Substitutions in a minibinder against an EthD family reductase

A methionine, with its flexible, sulfur-containing side chain, lay on a helix beside a strand at the binding site of the target, an EthD family reductase from Gammaproteobacteria. The binder was a helical protein of 71 residues.

Target sequence: MKKLLVLYPRPVDEDGFLTYYREVHLPKALELPGLLSASYSVTNDEGAPFFVYFEAAFRNGPALERAMSSDVGIFLAGDIGNFSPKGAVTVVSDTDILKPLVVTPERLSAGDDNEL

Starting binder sequence: NRIEELRERARRKLRTKEGRASIFEELIEEIGDRLVAFSILQFVAGQLNNENKDDPELQEKLREFVRKLLQ

The two are predicted to dock like this:
């Protein structure tokens, strides 16, 4: 399995970032061909190296390549400057799953905080 | 600041038709780092989006650049 990681530095305008990201950028990201799963994390820790951590999973290298070279993928790369003036760090990695994510709809959290 | 220098160089290349035609061939040899290459991709794709111009040649070169970065 291949993962696309997009890591966003903390912007001056955090609310402006999140509004555009959630309402404009992310809906388009869901149109990526071959997308198996996607999630993002927003950190409250100002000492963290990034503000937003996005990840997307694809079956293999060819699937990731098709997604990133697609019209949607190229548009998304170009859209980053509209909400993240500092850009983003993009990483492609091989991913081994240790434990599949299983989320019960009515639970608050299965991993009620291990204080990590 | 290497990324900012490469972005400014890419901006100048995008000003002319000749620069757009050669931008990725010239930048590939100087980009030894995939992280830097993705940052330049974001910048060039952003210039294309902001100009709102139909440039199929640049679009195809962007697609080829992505393919080379991943393989």
């Amino acid at each position: 399995m291949k993962k696309l990681l997009v890591l966003y530095p903390r912007p001056v305008d955090e609310d402006g970032f999140l509004t555009y990201y959630r309402e404009v950028h992310l809906p388009k990201a869901l149109e990526l061909p071959g997308l198996l799963s996607a999630s993002y994390s927003v950190t409250n820790d100002e000492g963290a190296p990034f503000f937003v951590y996005f990840e997307a999973a694809f079956r293999n290298g060819p699937a990731l390549e098709r997604a990133m070279s697609s019209d949607v993928g190229i548009f998304l790369a170009g859209d980053i400057g509209n909400f993240s003036p500092k850009g983003a760090v993009t990483v492609v990695s091989d991913t081994d799953i240790l434990k599949p994510l299983v989320v019960t709809p009515e639970r608050l959290s299965a991993g009620d905080d291990n204080e990590l | 600041n290497r990324i900012e220098e490469l972005r400014e160089r890419a901006r100048r290349k995008l000003r002319t038709k000749e620069g757009r035609a050669s931008i990725f061939e010239e930048l590939i040899e100087e980009i030894g780092d995939r992280l830097v290459a993705f940052s330049i991709l974001q910048f060039v794709a952003g210039q294309l989006n902001n100009e709102n111009k139909d440039d199929p040649e640049l679009q195809e070169k962007l697609r080829e650049f992505v393919r080379k970065l991943l393989q």

Nothing was measured in the laboratory; all structures and outcomes were computed.

Initially, binder F38 on helix 3 and V66 and L70 on helix 4 surrounded that methionine, target M68, while binder Q42 hydrogen-bonded to the target strand at A88 and T90. Each variant was built on, and compared with, the working design, meaning the best design up to that point. All substitutions were in the binder.

(1) Introduced into the starting design, F43Q produced a predicted gain in binding. On helix 3, F43 had made no lasting contact, whereas the glutamine lay against target I80 and hydrogen-bonded to the backbone of target A88. The binder shifted, bringing its L35 onto target V89 and V91 and its S39 into a hydrogen bond with the target T90 backbone, although binder F38 left target M68 and V92. An amide can pair with exposed backbone groups as a phenyl ring cannot, which probably helped. F43Q was carried forward.

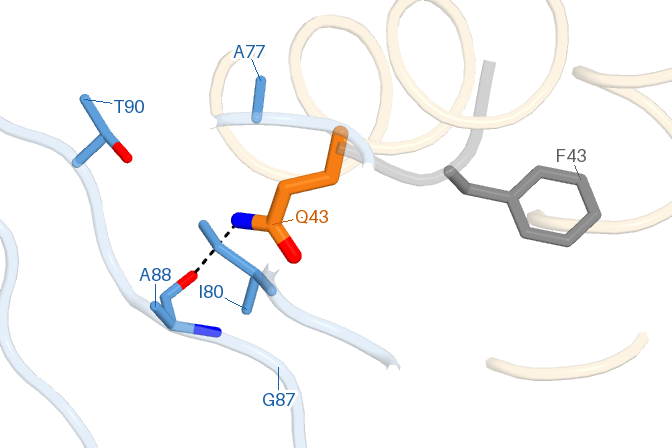
F43Q, with the old binder laid onto the new pose, showing the old side chain in gray, the new in orange, and target residues including I80, A88 and T90 in blue. These views use one predicted model apiece and draw its polar contacts as dashes; some don't hold up in repeat predictions, and the text doesn't count them.

(2) With I40K, the binder was predicted to bind much less avidly. I40, on helix 3, had no stable contact with the target, and the variant could not be placed reliably. A charge at this hydrophobic position may have disturbed the binder's own packing. I40 was retained.

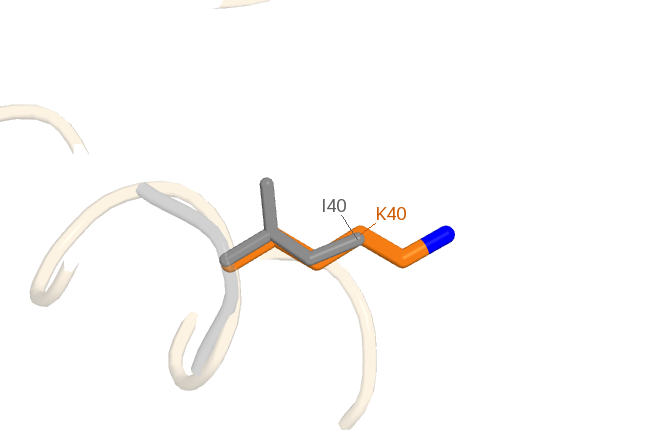
I40K, with no target residue near enough to be drawn.

(3) Introducing S39K sharply lowered the predicted affinity. The serine on helix 3 had hydrogen-bonded to the backbone of target T90; with lysine, no dependable arrangement of the complex emerged. A long, charged side chain was presumably ill suited to so close an approach to the strand. The substitution was discarded.

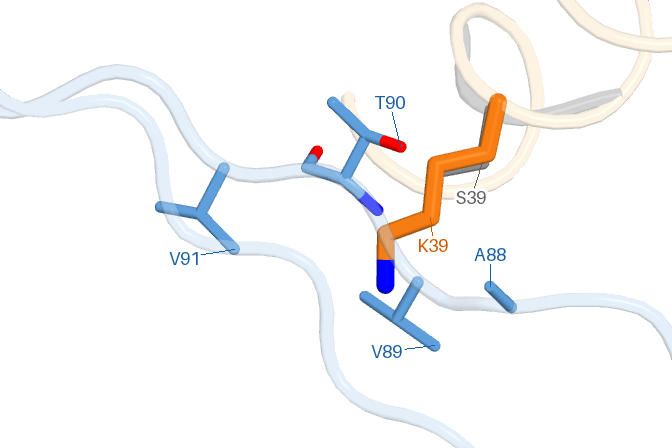
S39K, laid onto the earlier pose, beside target A88, V89, T90 and V91.

(4) In the Q42F variant, the modelled association was stronger than in the working design. The phenylalanine on helix 3 kept the glutamine's contacts with target M68, A77 and T90 but gave up its hydrogen bond to T90. Binder F38 regained target M68, and binder R63 reached target I74. This largely nonpolar patch seemed to gain more from an aromatic ring than from the hydrogen bond. Q42F joined the working design.

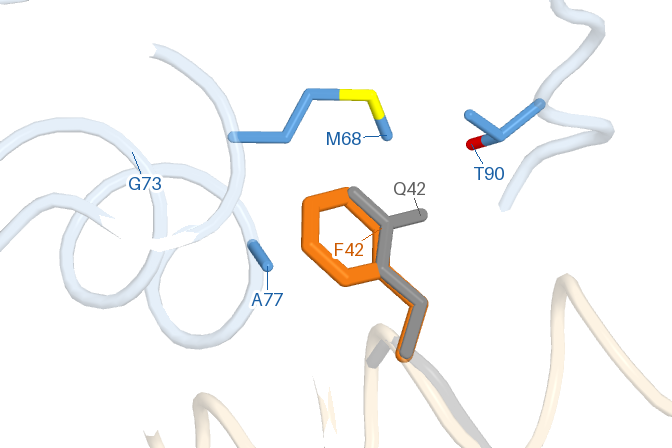
Q42F among target M68, G73, A77 and T90.

(5) The G46M+L70V variant appeared, in the prediction, to bind far less strongly. On helix 3, G46 had only grazed target I74, A77 and G78, whereas methionine pressed against the first two. On helix 4, the shorter valine kept target E65 but exchanged target M68 for S69. The binder moved, and its L35 and F38 lost contacts with the target strand. Either added bulk or shortened reach could have been responsible, and neither substitution was kept.

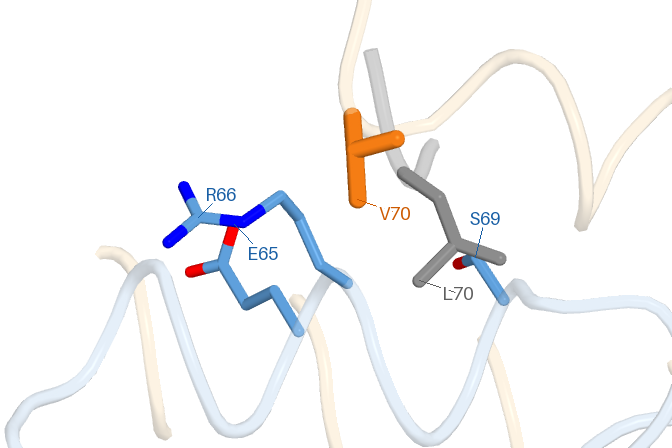
L70V, with the old binder laid onto the new pose, near target E65, R66 and S69.

(6) Binding was computed for F42V+R67E, and the result was a large loss. Binder F42 had rested on target M68, A77 and T90, and binder R67, on helix 4, against target E65. The variant's position was too uncertain to assign contacts. Valine may have underfilled the nonpolar patch, and glutamate may have repelled target E65, but these effects were not separated. Both substitutions were dropped.

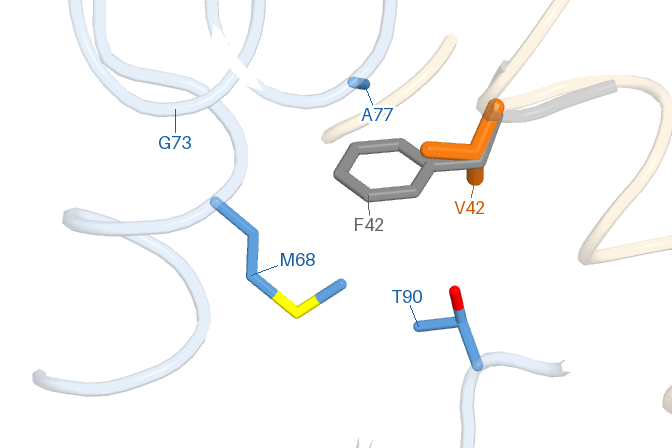
F42V, laid onto the earlier pose, with target M68, G73, A77 and T90.

(7) Introduced into the working design, E57D produced a large predicted loss in binding. Neither acid at this helix 4 position made a persistent target contact. Elsewhere, binder L35 lost target V89 and V91 and binder F38 lost target M68, while binder R67 gained target S69. The contacts did not explain how so conservative a change had these effects. E57 was retained.

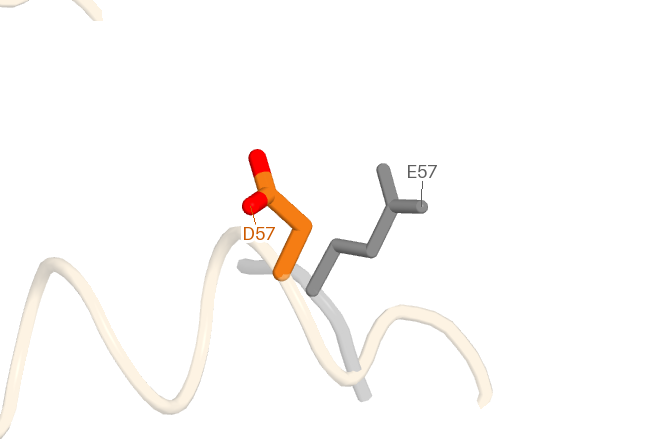
E57D, with no target residue within drawing distance.

(8) With S39N+N49F, the binder was expected to bind more avidly. Both positions lay on helix 3. The new asparagine preserved the hydrogen bond to the target T90 backbone and added packing against target V89 and T90. The phenylalanine kept the contact with target I74 and extended to target D71. Binder L70 gained target S69, although binder L35 and F42 lost target V89 and T90, respectively. Fuller packing at either substituted position could explain the gain, and both were carried forward.

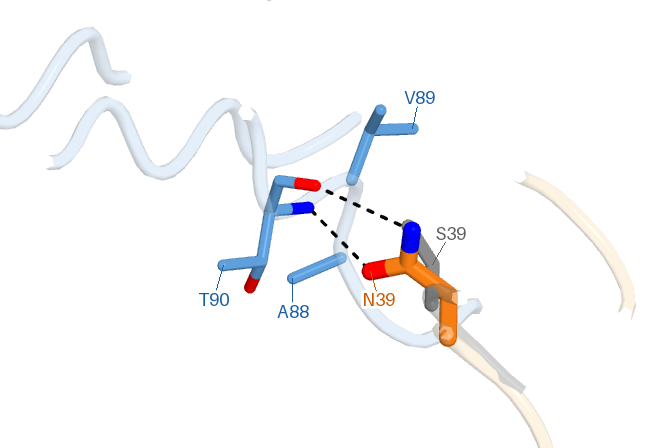
S39N beside target A88, V89 and T90.

(9) Introducing N39K+V66I greatly lowered the computed affinity. Lysine scarcely reached target T90 and lacked the backbone hydrogen bond, while isoleucine on helix 4 kept target I74 but lost target S69. Binder Q43 also parted from target I80 and A88. The earlier S39K result made lysine the likelier cause, though V66I was not tested alone. The working design was unchanged.

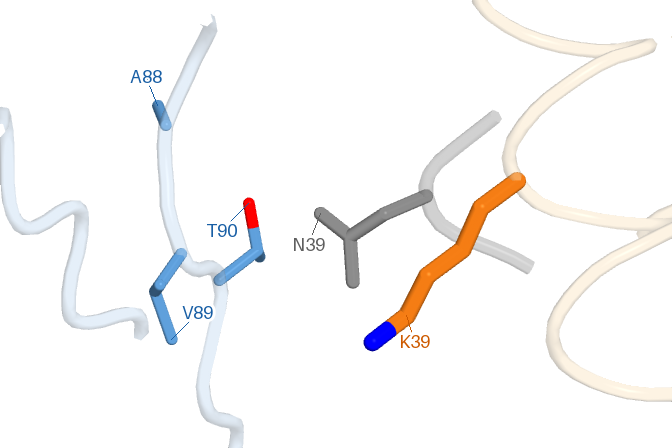
N39K beside target A88, V89 and T90.

(10) In the N50Q variant, predicted binding was weaker than in the working design. N50, on helix 3, had both touched target F75 and hydrogen-bonded to its backbone; glutamine kept only the packing. Its extra methylene probably carried the amide out of bonding position. N50 was retained.

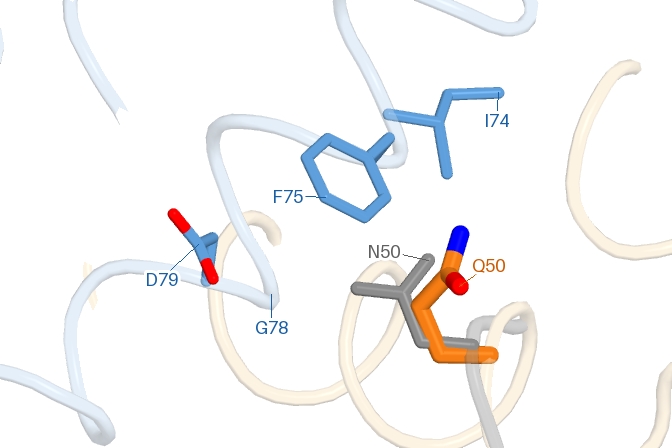
N50Q near target I74, F75, G78 and D79.

(11) The L70I variant seemed, as modelled, to bind about as strongly as the working design. Both isomers lay on helix 4 against target E65, M68 and S69, suggesting that this spot tolerated different branching when size and hydrophobicity were preserved. L70 stayed in place.

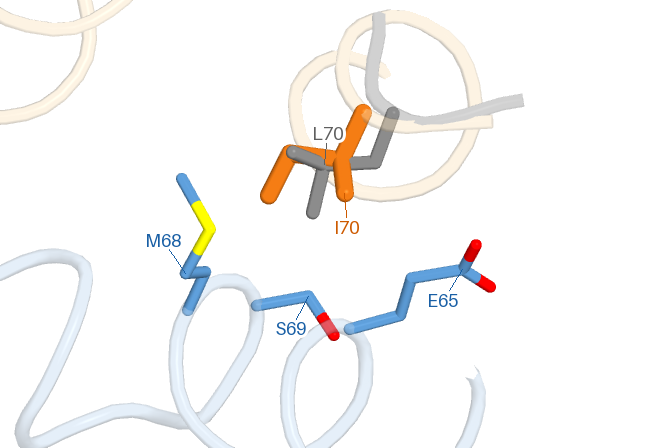
L70I with target E65, M68 and S69.

(12) For G46I, the computed result was a large loss in binding. Isoleucine bore on target I74 and A77, which glycine had merely brushed. Binder helix 4 gained contacts, but on helix 3, Q43, Q47 and F49 lost target I80, G78 and D71, respectively. The branched side chain probably wedged apart two closely apposed helices, and it was not adopted.

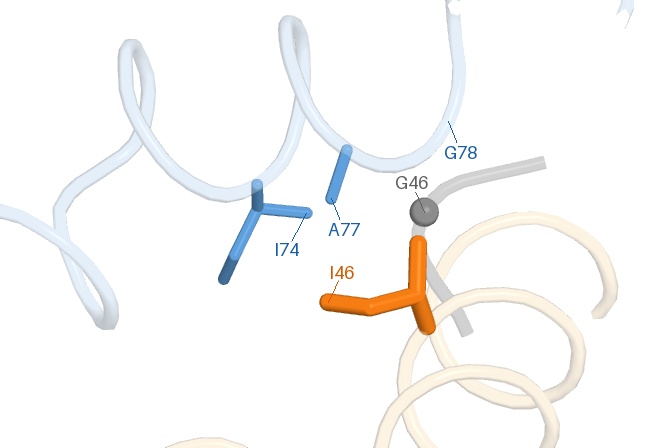
G46I facing target I74, A77 and G78.

(13) Placed in the working design, N39F produced a predicted loss in binding. The ring contacted target M68 and T90, but the hydrogen bond to the target T90 backbone disappeared, as did that between binder Q43 and target A88. Nonpolar contact apparently did not compensate for polar pairing along the strand. N39 was kept.

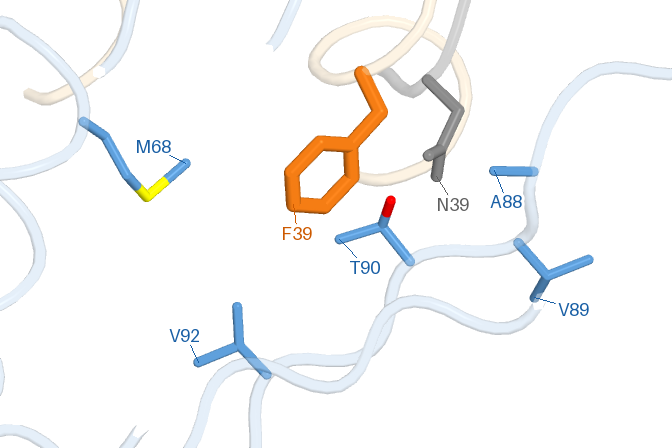
N39F among target M68, A88, V89, T90 and V92.

(14) With R7N, the binder was predicted to bind much as before. R7, on helix 1, had only skimmed the target loop at P85 and G87, and asparagine made no sustained contact, so there was probably little to lose. The substitution was not carried forward.

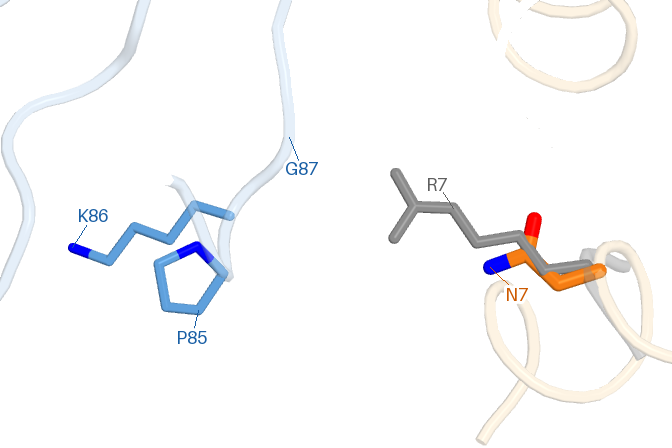
R7N near target P85, K86 and G87.

(15) Introducing G46L steeply lowered the expected affinity. Glycine had sat lightly against target I74, A77 and G78, and with leucine no reliable binding mode was found. Together with the methionine and isoleucine variants, this suggested that the position had no room for a large side chain. G46 was retained.

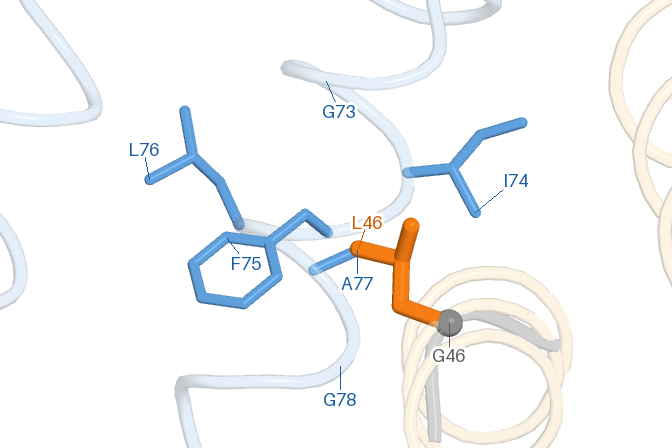
G46L, laid onto the earlier pose, opposite target residues G73 to G78.

(16) In the N39A variant, the modelled interaction was weaker than in the working design. Alanine made only glancing contact with target A88 and T90, losing the asparagine's packing and hydrogen bond. Because a small residue also fell short, crowding alone seemed unlikely to explain the losses at this position. N39A was discarded.

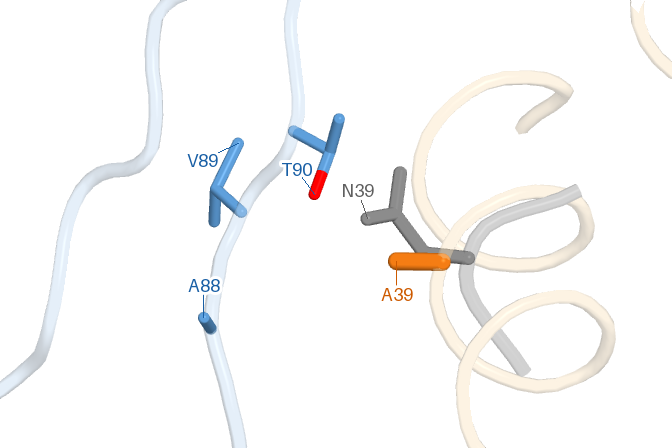
N39A beside target A88, V89 and T90.

(17) The N39L+F42L variant was predicted to bind far less strongly than the working design. Binder L39, similar in size to asparagine, touched target T90 without a hydrogen bond, and binder L42 kept target A77 but no longer reached target M68. Binder Q43 again lost target I80 and A88. Both the polar and the nonpolar attachment may have suffered, in unknown proportions. Neither substitution was kept.

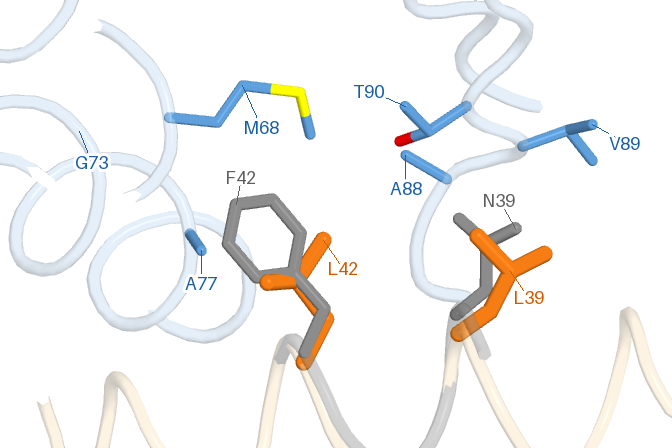
N39L+F42L with target M68, A77, A88, V89 and T90.

The best design overall was variant 8, carrying S39N+Q42F+F43Q+N49F. It was predicted to bind far better than the starting design, and its interface was modelled with confidence.

Final binder sequence: NRIEELRERARRKLRTKEGRASIFEELIEEIGDRLVAFNILFQVAGQLFNENKDDPELQEKLREFVRKLLQ

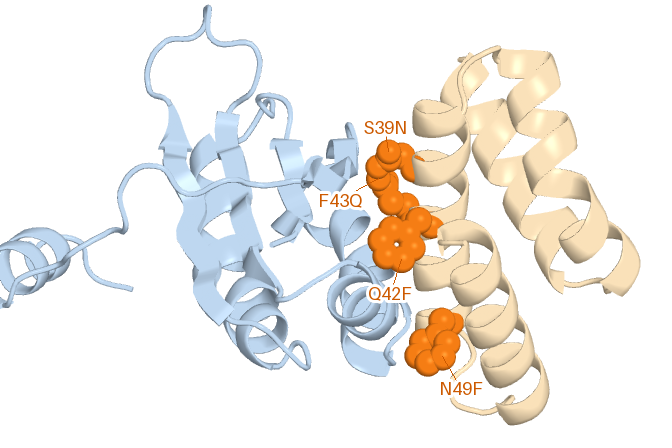
The whole final complex, with the target in pale blue, the binder in pale orange and side chains that differ from the start as orange spheres.

The predictions favored short polar or amide side chains facing the target's backbone. Binder N39 hydrogen-bonded to target T90, binder Q43 to target A88, and binder N50 to target F75. Reach appeared to matter, since even glutamine did not replace N50. Against the target's nonpolar surface, they favored an aromatic ring at binder position 42, covering target M68 and A77, and accepted leucine or isoleucine at position 70. Binder F38 also met target M68, binder L35 met target V91, and binder F49, R63 and V66 gathered around target I74, with the arginine forming a salt bridge to target D71, although these contributions were not isolated.

The predictions disfavored bulk in place of binder G46, and lysine or nonpolar residues at position 39. Smaller side chains at position 42 fared poorly too, though only in paired substitutions. They also favored keeping binder I40 and E57, whose replacement was costly even though neither made steady contact with the target.